The binder covered a largely helical patch on a bacterial SnoaL-like domain-containing protein, where a run of charged side chains lay beside a cluster of aromatic ones. The binder was an antibody Fv, numbered here sequentially along each chain.

Target sequence: MAGTNIELIRSLYDAFARRDEEFIAAALDPEVEFHQTEQLPWGGHYKGFPEGVHAFFTKLRSHVDSRPEVERCWEAGDAVVVVGRTRGQVRASGKPFDVPIVVIWKIRNGKIISFEPFIDTPAMLEALAA

Starting design: VH: EVQLVQSGAEVKKPGASVKVSCKASGYTYPALSTYWVRQAPGQGLEWIGEILIVIVIENFNEKFKSRATLTVDTSTSTAYLELSSLRSEDTAVYYCARGRRMAYWGQGTLVTVSS VL: DIQMTQSPSSLSASVGDRVTITCKASQNIDDELAWFQQKPGKAPKGLIYSANTYFSGVPSRFSGSGSGTDFTLTISSLQPEDFATYYCQQTDSLPYTFGQGTKVEIK

A model of the two together, with the target as the first chain:
């Protein structure tokens, strides 16, 4: 049935909002790869679940408390493209931020194999500035 | 089947710290996201906080935030609650729980704080 | 913090009785309510979550209903093993507060 991957990703964002970690963990392929621009303090290439995913979120949370918000999404082959916002506070300063983000999720056999966010990096860096 | 086994009872003096462990078995995931609840003698349940490992979030009841530390050792599937600056009113059974909506509970750890 | 108020605080009942326990939230929590059973000296055990969804292995004589601020746990025919204290918990907003409990005693 068309849209199975998009349904997974929409459920994933709902699971993030509800902090349904069992759903999130079940959706991730053991070989999943997380890619974030090295321009950010949590940037890099993180491989595998749980080790790589844990390392990514550990680094991210050391800098910000953030939550994702979906504005639109669509399927593009084995990918789901999500356009939305990342909102939250910088941990060190308490400064709020609300920046646009595009995320490319890739799915294979009902499991997420790749997460690659494209955040408004200048805006995010400006928020991180002390 | 998920089983959560907690460390044994502790007796502490006011001002001390206690560290309660919660070891999980029977799950396919190596990391354990854990919720902590306590129950003073003859009283109801009080939510202390949570440490969520997959998305790496810690949340606390504000009552405990300055004194509580939550950690997880993923290599041993063991979660820890450390509560510092203990007072007599911290005497309680401390429970760990995990799973969706706290489906799985440890047996509880009695911590007694007396001068 | 969201206050969760249970009624009654205690009740006495006989085996076979229909028992109703209510839980009221100080603000709307949609369906984010769970019910737990606790016997003396034991850890709590989940009965119902999301207002009316069963935890694994829960007997059908237990049922949950409600949404918004008013919720009910019903035991259709009380059994000897159901004498326990029952707690509701909201899972809508941090901190995830419990009700004060309802003790169900044998008459």
């Amino acid at each position: 049935m068309a849209g199975t991957n998009i349904e997974l990703i929409r459920s994933l964002y709902d699971a993030f909002a509800r902090r349904d970690e069992e759903f999130i963990a079940a959706a991730l392929d053991p070989e999943v790869e997380f890619h974030q621009t090295e321009q950010l303090p949590w940037g890099g290439h993180y491989k595998g679940f749980p080790e790589g995913v844990h390392a990514f979120f550990t680094k991210l949370r050391s800098h910000v408390d953030s939550r994702p918000e979906v504005e639109r999404c669509w399927e593009a082959g084995d990918a789901v493209v999500v356009v939305g916002r990342t909102r939250g506070q910088v941990r060190a300063s308490g400064k709020p931020f609300d920046v646009p983000i595009v995320v490319i999720w890739k799915i294979r056999n009902g499991k997420i194999i790749s997460f690659e966010p494209f955040i408004d990096t200048p805006a995010m860096l400006e928020a991180l500035a002390a | 089947e998920v089983q959560l086994v907690q460390s044994g009872a502790e007796v502490k003096k006011p001002g001390a710290s206690v560290k309660v462990s919660c070891k999980a078995s029977g799950y396919t995931y190596p990391a354990l996201s854990t919720y902590w609840v306590r129950q003073a003698p003859g009283q109801g349940l009080e939510w202390i906080g949570e440490i969520l490992i997959v998305i790496v979030i810690e949340n606390f009841n504000e009552k405990f935030k300055s004194r509580a530390t939550l950690t997880v050792d993923t290599s041993t599937s063991t979660a820890y609650l450390e509560l510092s600056s203990l007072r007599s009113e911290d005497t309680a059974v401390y429970y760990c729980a995990r799973g969706r909506r706290m489906a799985y509970w440890g047996q509880g750890t009695l911590v007694t704080v007396s001068s | 913090d969201i206050q969760m108020t249970q009624s009654p605080s205690s009740l006495s009942a006989s085996v076979g009785d229909r028992v109703t326990i209510t839980c009221k939230a100080s603000q709307n929590i949609d369906d984010e309510l769970a019910w737990f059973q606790q016997k003396p000296g034991k850890a709590p055990k989940g009965l119902i979550y999301s207002a009316n969804t069963y935890f694994s292995g829960v007997p059908s004589r237990f049922s949950g209903s409600g949404s918004g601020t008013d919720f009910t746990l019903t035991i259709s025919s009380l059994q000897p093993e159901d004498f326990a204290t029952y707690y509701c918990q909201q899972t809508d907003s941090l901190p995830y507060t419990f009700g004060q409990g309802t003790k169900v005693e044998i008459k």

All structures were predicted, and all changes in binding were computed from them rather than measured.

At the outset, heavy-chain CDR-H2 lay across target Glu21, Phe57 and Arg61, while both antibody chains met target Arg19. Each candidate was compared with the baseline, meaning the best design up to that point.

## Candidate 1: heavy-chain Y29L

After Y29L, the binder was predicted to hold the target more loosely than the baseline did. In CDR-H1, the tyrosine had rested against target Ala25 and Phe49, whereas leucine found no lasting partner. The shorter side chain probably could not reach that surface.

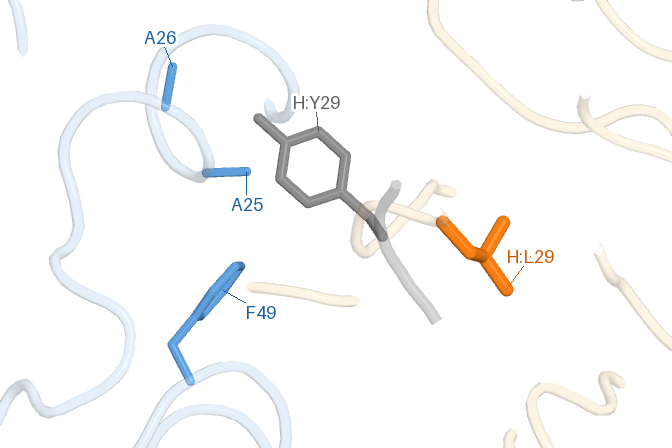
Heavy-chain Y29L, with the old side chain in gray, the new one in orange, and target Ala25, Ala26 and Phe49 in blue. Dashes in these pictures mark polar contacts in a single prediction; only those that persist from model to model count as bonds in the text.

## Candidate 2: heavy-chain N59F/light-chain Y96F

Compared with the baseline, N59F/Y96F produced far looser predicted binding. Heavy-chain Phe59 leaned on target Arg19, which asparagine had only grazed, but light-chain Phe96 lacked the hydroxyl that had hydrogen-bonded to that arginine. Packing may have been a poor substitute for a polar partner, although neither replacement was tested alone.

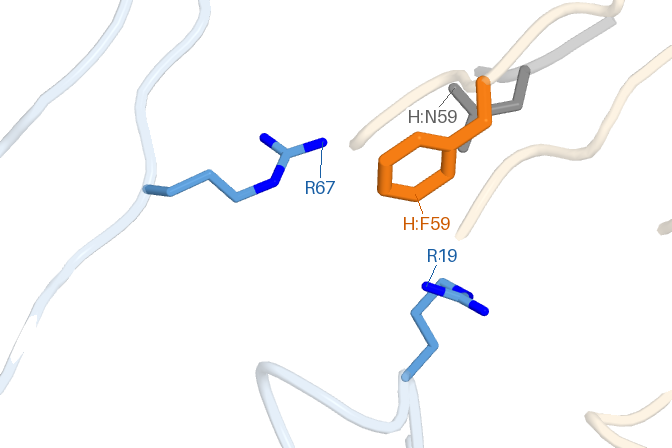
Heavy-chain N59F beside target Arg19 and Arg67.

## Candidate 3: heavy-chain G99N

Once G99N was in the sequence, computed affinity was higher. The CDR-H3 glycine had hardly reached target Glu22, while asparagine formed a hydrogen bond with it. An amide is a good donor for a carboxylate, which plausibly explained the gain. G99N entered the baseline.

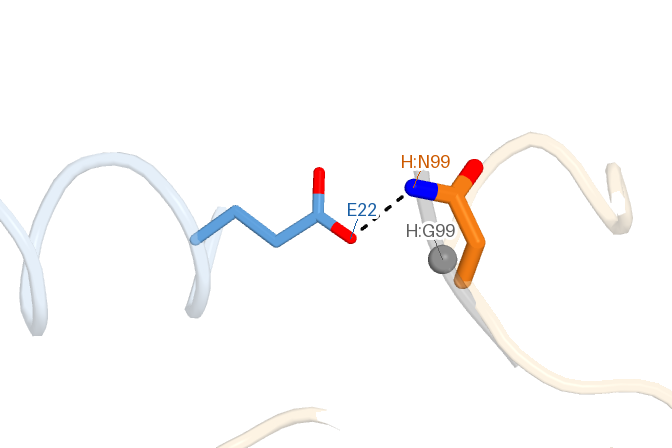
Heavy-chain G99N beside target Glu22.

## Candidate 4: heavy-chain V56M

After V56M, the modelled hold on the target was looser than the baseline's. Methionine kept valine's contacts with target His54, Phe57, Thr58 and Arg61, and added a backbone hydrogen bond to the last. However, packing on target Arg19 diminished, and heavy-chain Arg100 lost its salt bridge to target Asp20. Fitting the longer side chain may have disturbed the rest of the interface.

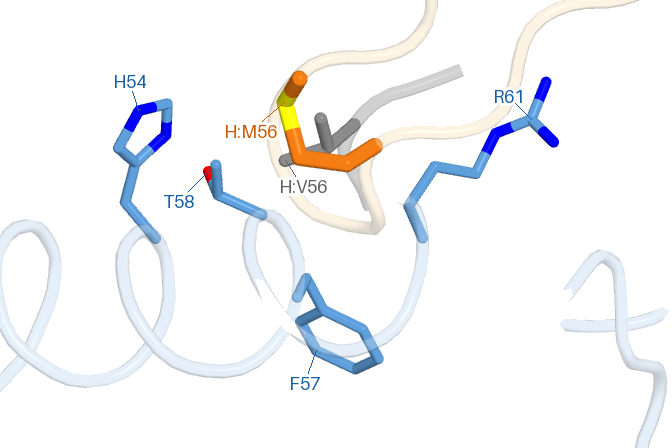
Heavy-chain V56M with target His54, Phe57, Thr58 and Arg61.

## Candidate 5: heavy-chain S33T

S33T gave weaker predicted binding than the baseline. Both serine and threonine hydrogen-bonded from CDR-H1 to target Glu21, but heavy-chain Pro30 came away from target Ala25, and heavy-chain Ile55 from target Arg19. The added methyl group perhaps crowded the neighbouring loops.

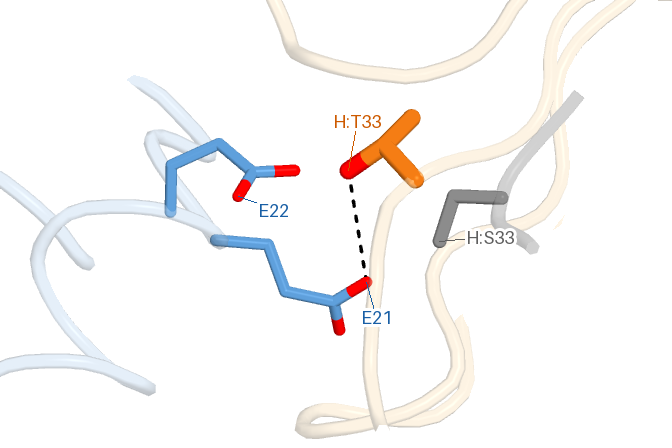
Heavy-chain S33T near target Glu21 and Glu22.

## Candidate 6: heavy-chain Y29L/L52N

With Y29L/L52N in place, expected affinity was much lower. Heavy-chain Leu29 lost the tyrosine's contact with target Pro50. Heavy-chain Leu52 had fitted against target Arg19 and Glu21, but asparagine only brushed the glutamate. The backbone hydrogen bonds from heavy-chain Ile53 and Val54 to that glutamate also disappeared. This suggested that the leucine had helped seat CDR-H2, though its role was not isolated.

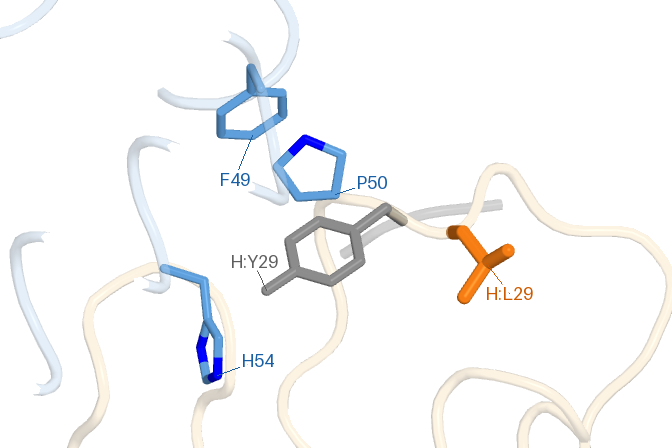
Heavy-chain Y29L with target Phe49, Pro50 and His54.

## Candidate 7: heavy-chain I57T

After I57T, the binder was predicted to hold on about as tightly as the baseline did. The smaller, polar threonine gave up isoleucine's packing against target Arg61, and heavy-chain Val56 lost its contact there too. Those contacts apparently contributed little. The baseline kept isoleucine.

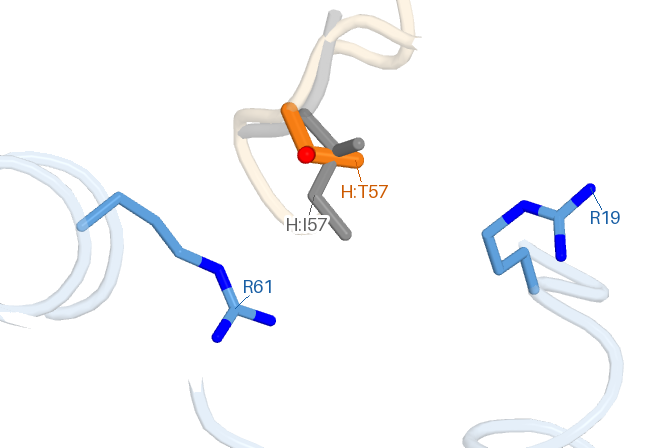
Heavy-chain I57T near target Arg19 and Arg61.

## Candidate 8: heavy-chain R100Y

Set against the baseline, R100Y produced tighter modelled binding. The CDR-H3 arginine had formed a salt bridge with target Asp20, but had also placed its positive charge near target Arg18. Tyrosine lay along target Arg18, Arg19 and Asp20 and made a backbone hydrogen bond to target Glu22. Heavy-chain Arg101 gained a hydrogen bond to the backbone of target Arg18, despite their like charges.

A broad, neutral ring seemed to suit this mixed-charge surface better than a cation did. R100Y was carried forward with G99N.

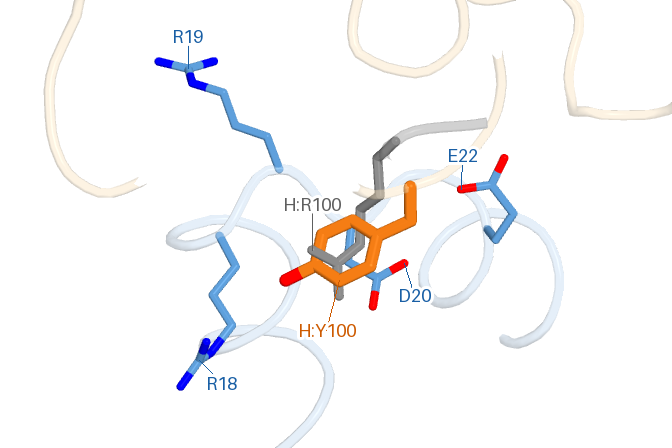
Heavy-chain R100Y with target Arg18, Arg19, Asp20 and Glu22.

## Candidate 9: heavy-chain V56K

Once V56K was introduced, predicted affinity fell sharply. Lysine retained valine's contacts with target His54 and Phe57 and also reached target Thr58, but CDR-H1 and CDR-H3 both lost contacts. As with methionine, length may have upset the fit, and a charge against this partly aromatic surface probably added to the cost.

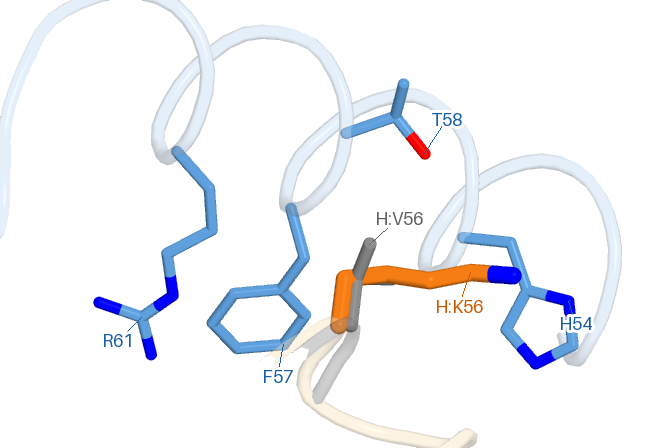
Heavy-chain V56K with target His54, Phe57, Thr58 and Arg61.

## Candidate 10: heavy-chain V56A/R101Y

After V56A/R101Y, the computed grip was looser than the baseline's. Alanine touched target Phe57 and Thr58 but lost valine's contact with target His54. Tyrosine made no stable contact, forfeiting arginine's bond to the backbone of target Arg18. Heavy-chain Ser33 also switched its hydrogen bond from target Glu21 to Glu22. Either replacement could have caused the decline.

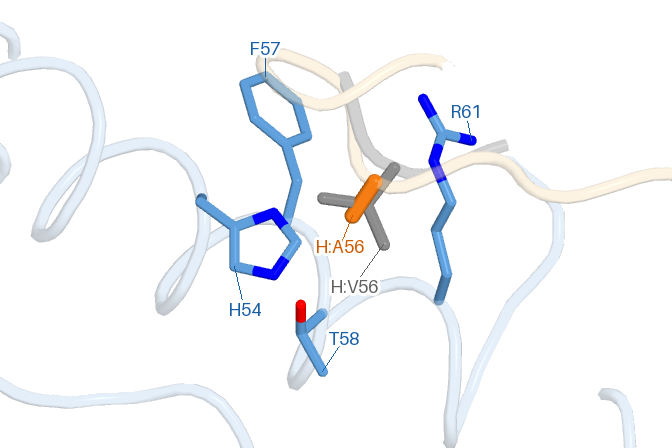
Heavy-chain V56A with target His54, Phe57, Thr58 and Arg61.

## Candidate 11: heavy-chain P30I/I57W

P30I/I57W produced far weaker predicted binding than the baseline. Heavy-chain Ile30 met target Glu21 and Glu22, where proline had met target Ala25, and tryptophan extended beyond target Arg61 to Arg19 and Arg67. Meanwhile, heavy-chain Ile55 left target Phe57, and CDR-H3 lost hydrogen bonds to target Arg18 and Glu22. Added bulk, the loss of proline's rigidity, or both may have displaced more valuable contacts.

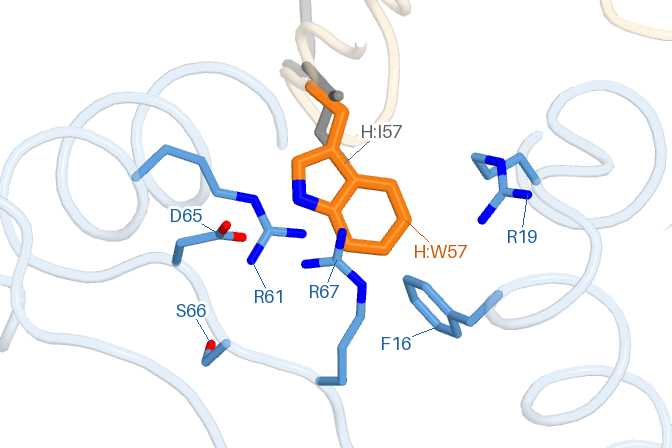
Heavy-chain I57W with target residues including Arg19, Arg61 and Arg67.

## Candidate 12: heavy-chain Y100M

With Y100M in the sequence, modelled affinity was far lower. Methionine kept none of tyrosine's contacts with target Arg18, Arg19, Asp20 and Glu22. Light-chain Asp31 and Glu32 also lost salt bridges to target Arg18. A flexible, nonpolar side chain apparently could not replace the ring, which may have organised the surrounding contacts.

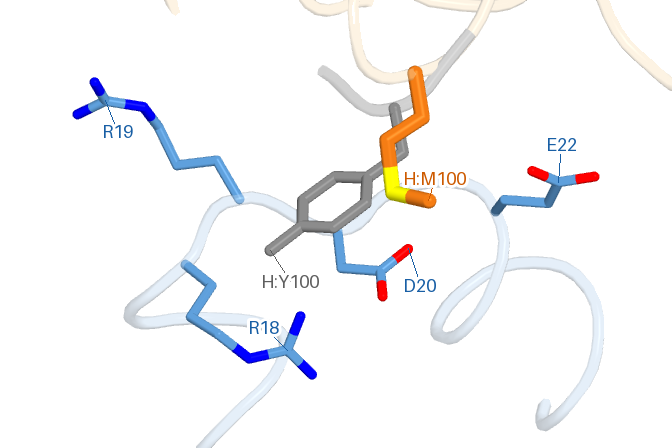
Heavy-chain Y100M with target Arg18, Arg19, Asp20 and Glu22.

## Candidate 13: heavy-chain I55G

After I55G, the binder was expected to hold on far more loosely than the baseline did. Isoleucine had nestled against target Phe16, Glu21 and Phe57, with backbone hydrogen bonds to target Glu21 and Arg61. Glycine only skimmed the surface, and the antibody shifted on the target. The replacement probably removed a hydrophobic anchor while making the loop more flexible.

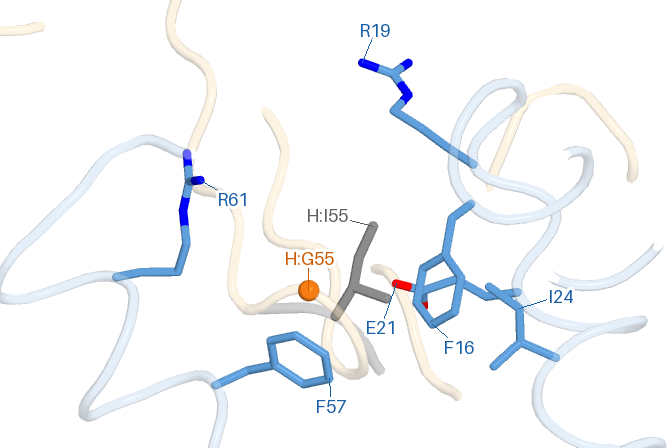
Heavy-chain I55G with target residues including Phe16, Glu21, Phe57 and Arg61.

## Candidate 14: heavy-chain Y29L

Against the current baseline, Y29L produced roughly equivalent predicted binding. Leucine again lost the ring's contacts, here with target Phe49 and Pro50, so local contacts did not explain the difference from Candidate 1. Perhaps the altered CDR-H3 had made this edge less important. Tyrosine stayed in the baseline.

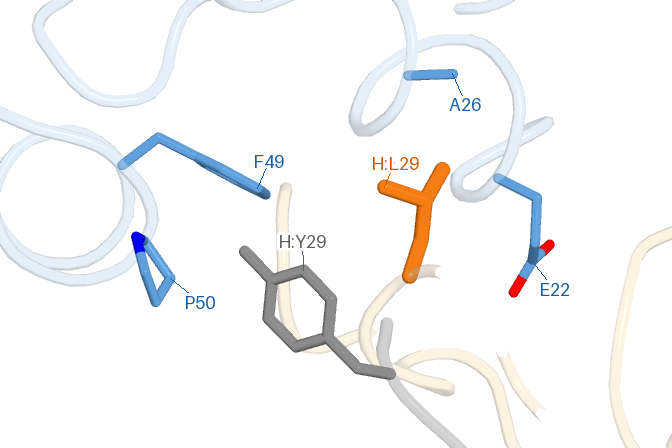
Heavy-chain Y29L with target Glu22, Ala26, Phe49 and Pro50.

## Candidate 15: heavy-chain N99F

Once N99F was present, computed affinity dropped steeply. Asparagine had sat against target Glu22, whereas phenylalanine made no persistent contact. Neighbouring heavy-chain Tyr100 and Arg101 lost their hydrogen bonds to target Glu22 and Arg18, respectively. A bulky nonpolar ring seemed ill suited to a place beside a carboxylate.

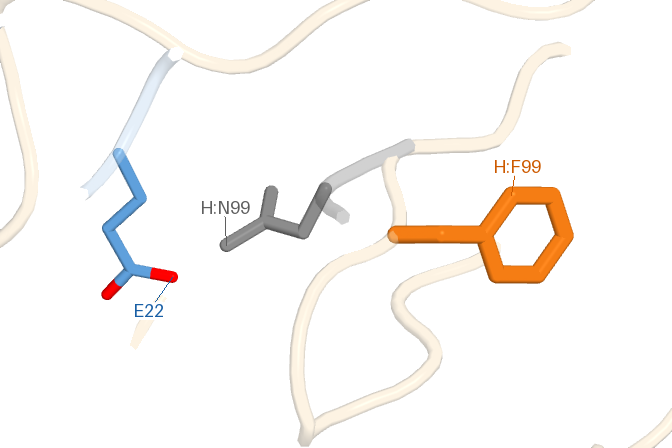
Heavy-chain N99F beside target Glu22.

## Candidate 16: heavy-chain I53Y/I57M

After I53Y/I57M, the binder was predicted to hold the target more tightly than the baseline did. Tyrosine preserved isoleucine's backbone hydrogen bond to target Glu21, added one to target His54, and settled against target Pro50 and His54. Methionine kept the contact with target Arg61 and extended to target Arg19. These gains presumably outweighed losses elsewhere, including heavy-chain Ile55's packing on target Glu21, but neither replacement could be credited alone. Both were kept.

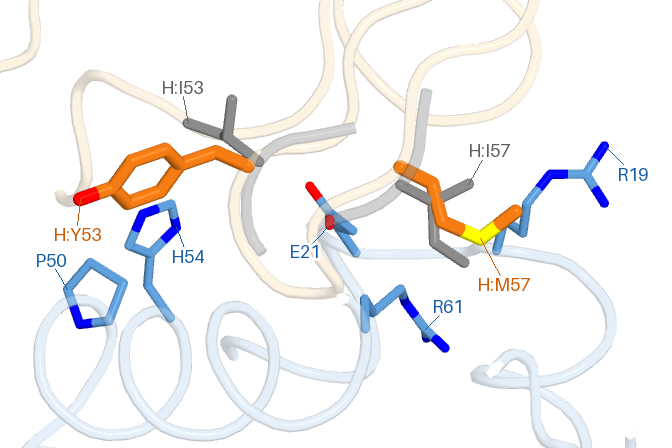
Heavy-chain I53Y/I57M with target Arg19, Glu21, Pro50, His54 and Arg61.

## The resulting design

The best design carried heavy-chain I53Y/I57M/G99N/R100Y. Its interface was modelled with confidence, and its predicted binding was far tighter than the starting design's.

Final design: VH: EVQLVQSGAEVKKPGASVKVSCKASGYTYPALSTYWVRQAPGQGLEWIGEILYVIVMENFNEKFKSRATLTVDTSTSTAYLELSSLRSEDTAVYYCARNYRMAYWGQGTLVTVSS VL: DIQMTQSPSSLSASVGDRVTITCKASQNIDDELAWFQQKPGKAPKGLIYSANTYFSGVPSRFSGSGSGTDFTLTISSLQPEDFATYYCQQTDSLPYTFGQGTKVEIK

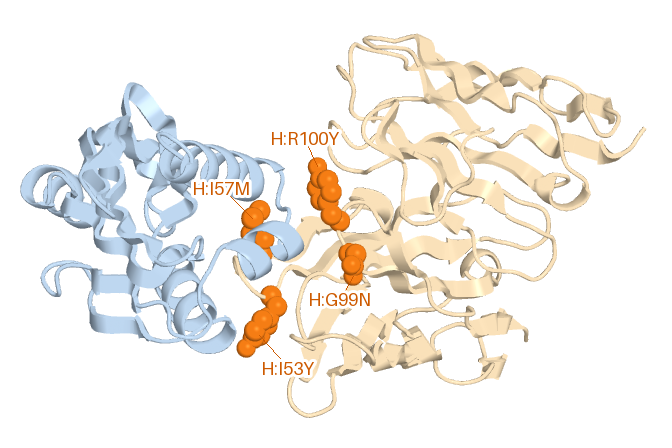
The final complex, with the target in pale blue, the binder in pale orange, and side chains that differ from the start as orange spheres.

In heavy-chain CDR-H2, the predictions favored hydrophobic Ile55 against target Phe16 and Phe57, and compact, uncharged Val56 beside it. They also favored keeping the loop's backbone bonded to target Glu21, probably with support from heavy-chain Leu52. Aromatic Tyr53 and flexible Met57 in the same loop were favored as a pair.

Along the charged stretch, the predictions favored a small amide at heavy-chain position 99 beside target Glu22, and tyrosine at heavy-chain position 100 across target Arg18 and Asp20. Serine was preferred to threonine at heavy-chain position 33. Less certainly, target Arg19 benefited from a hydrogen-bonding partner at light-chain position 96.

The predictions argued against long or charged side chains at heavy-chain position 56, a bulky nonpolar one at 99, and removal of the anchor at 55 or the ring at 100. Added contacts were no guarantee of tighter predicted binding when established ones were lost elsewhere.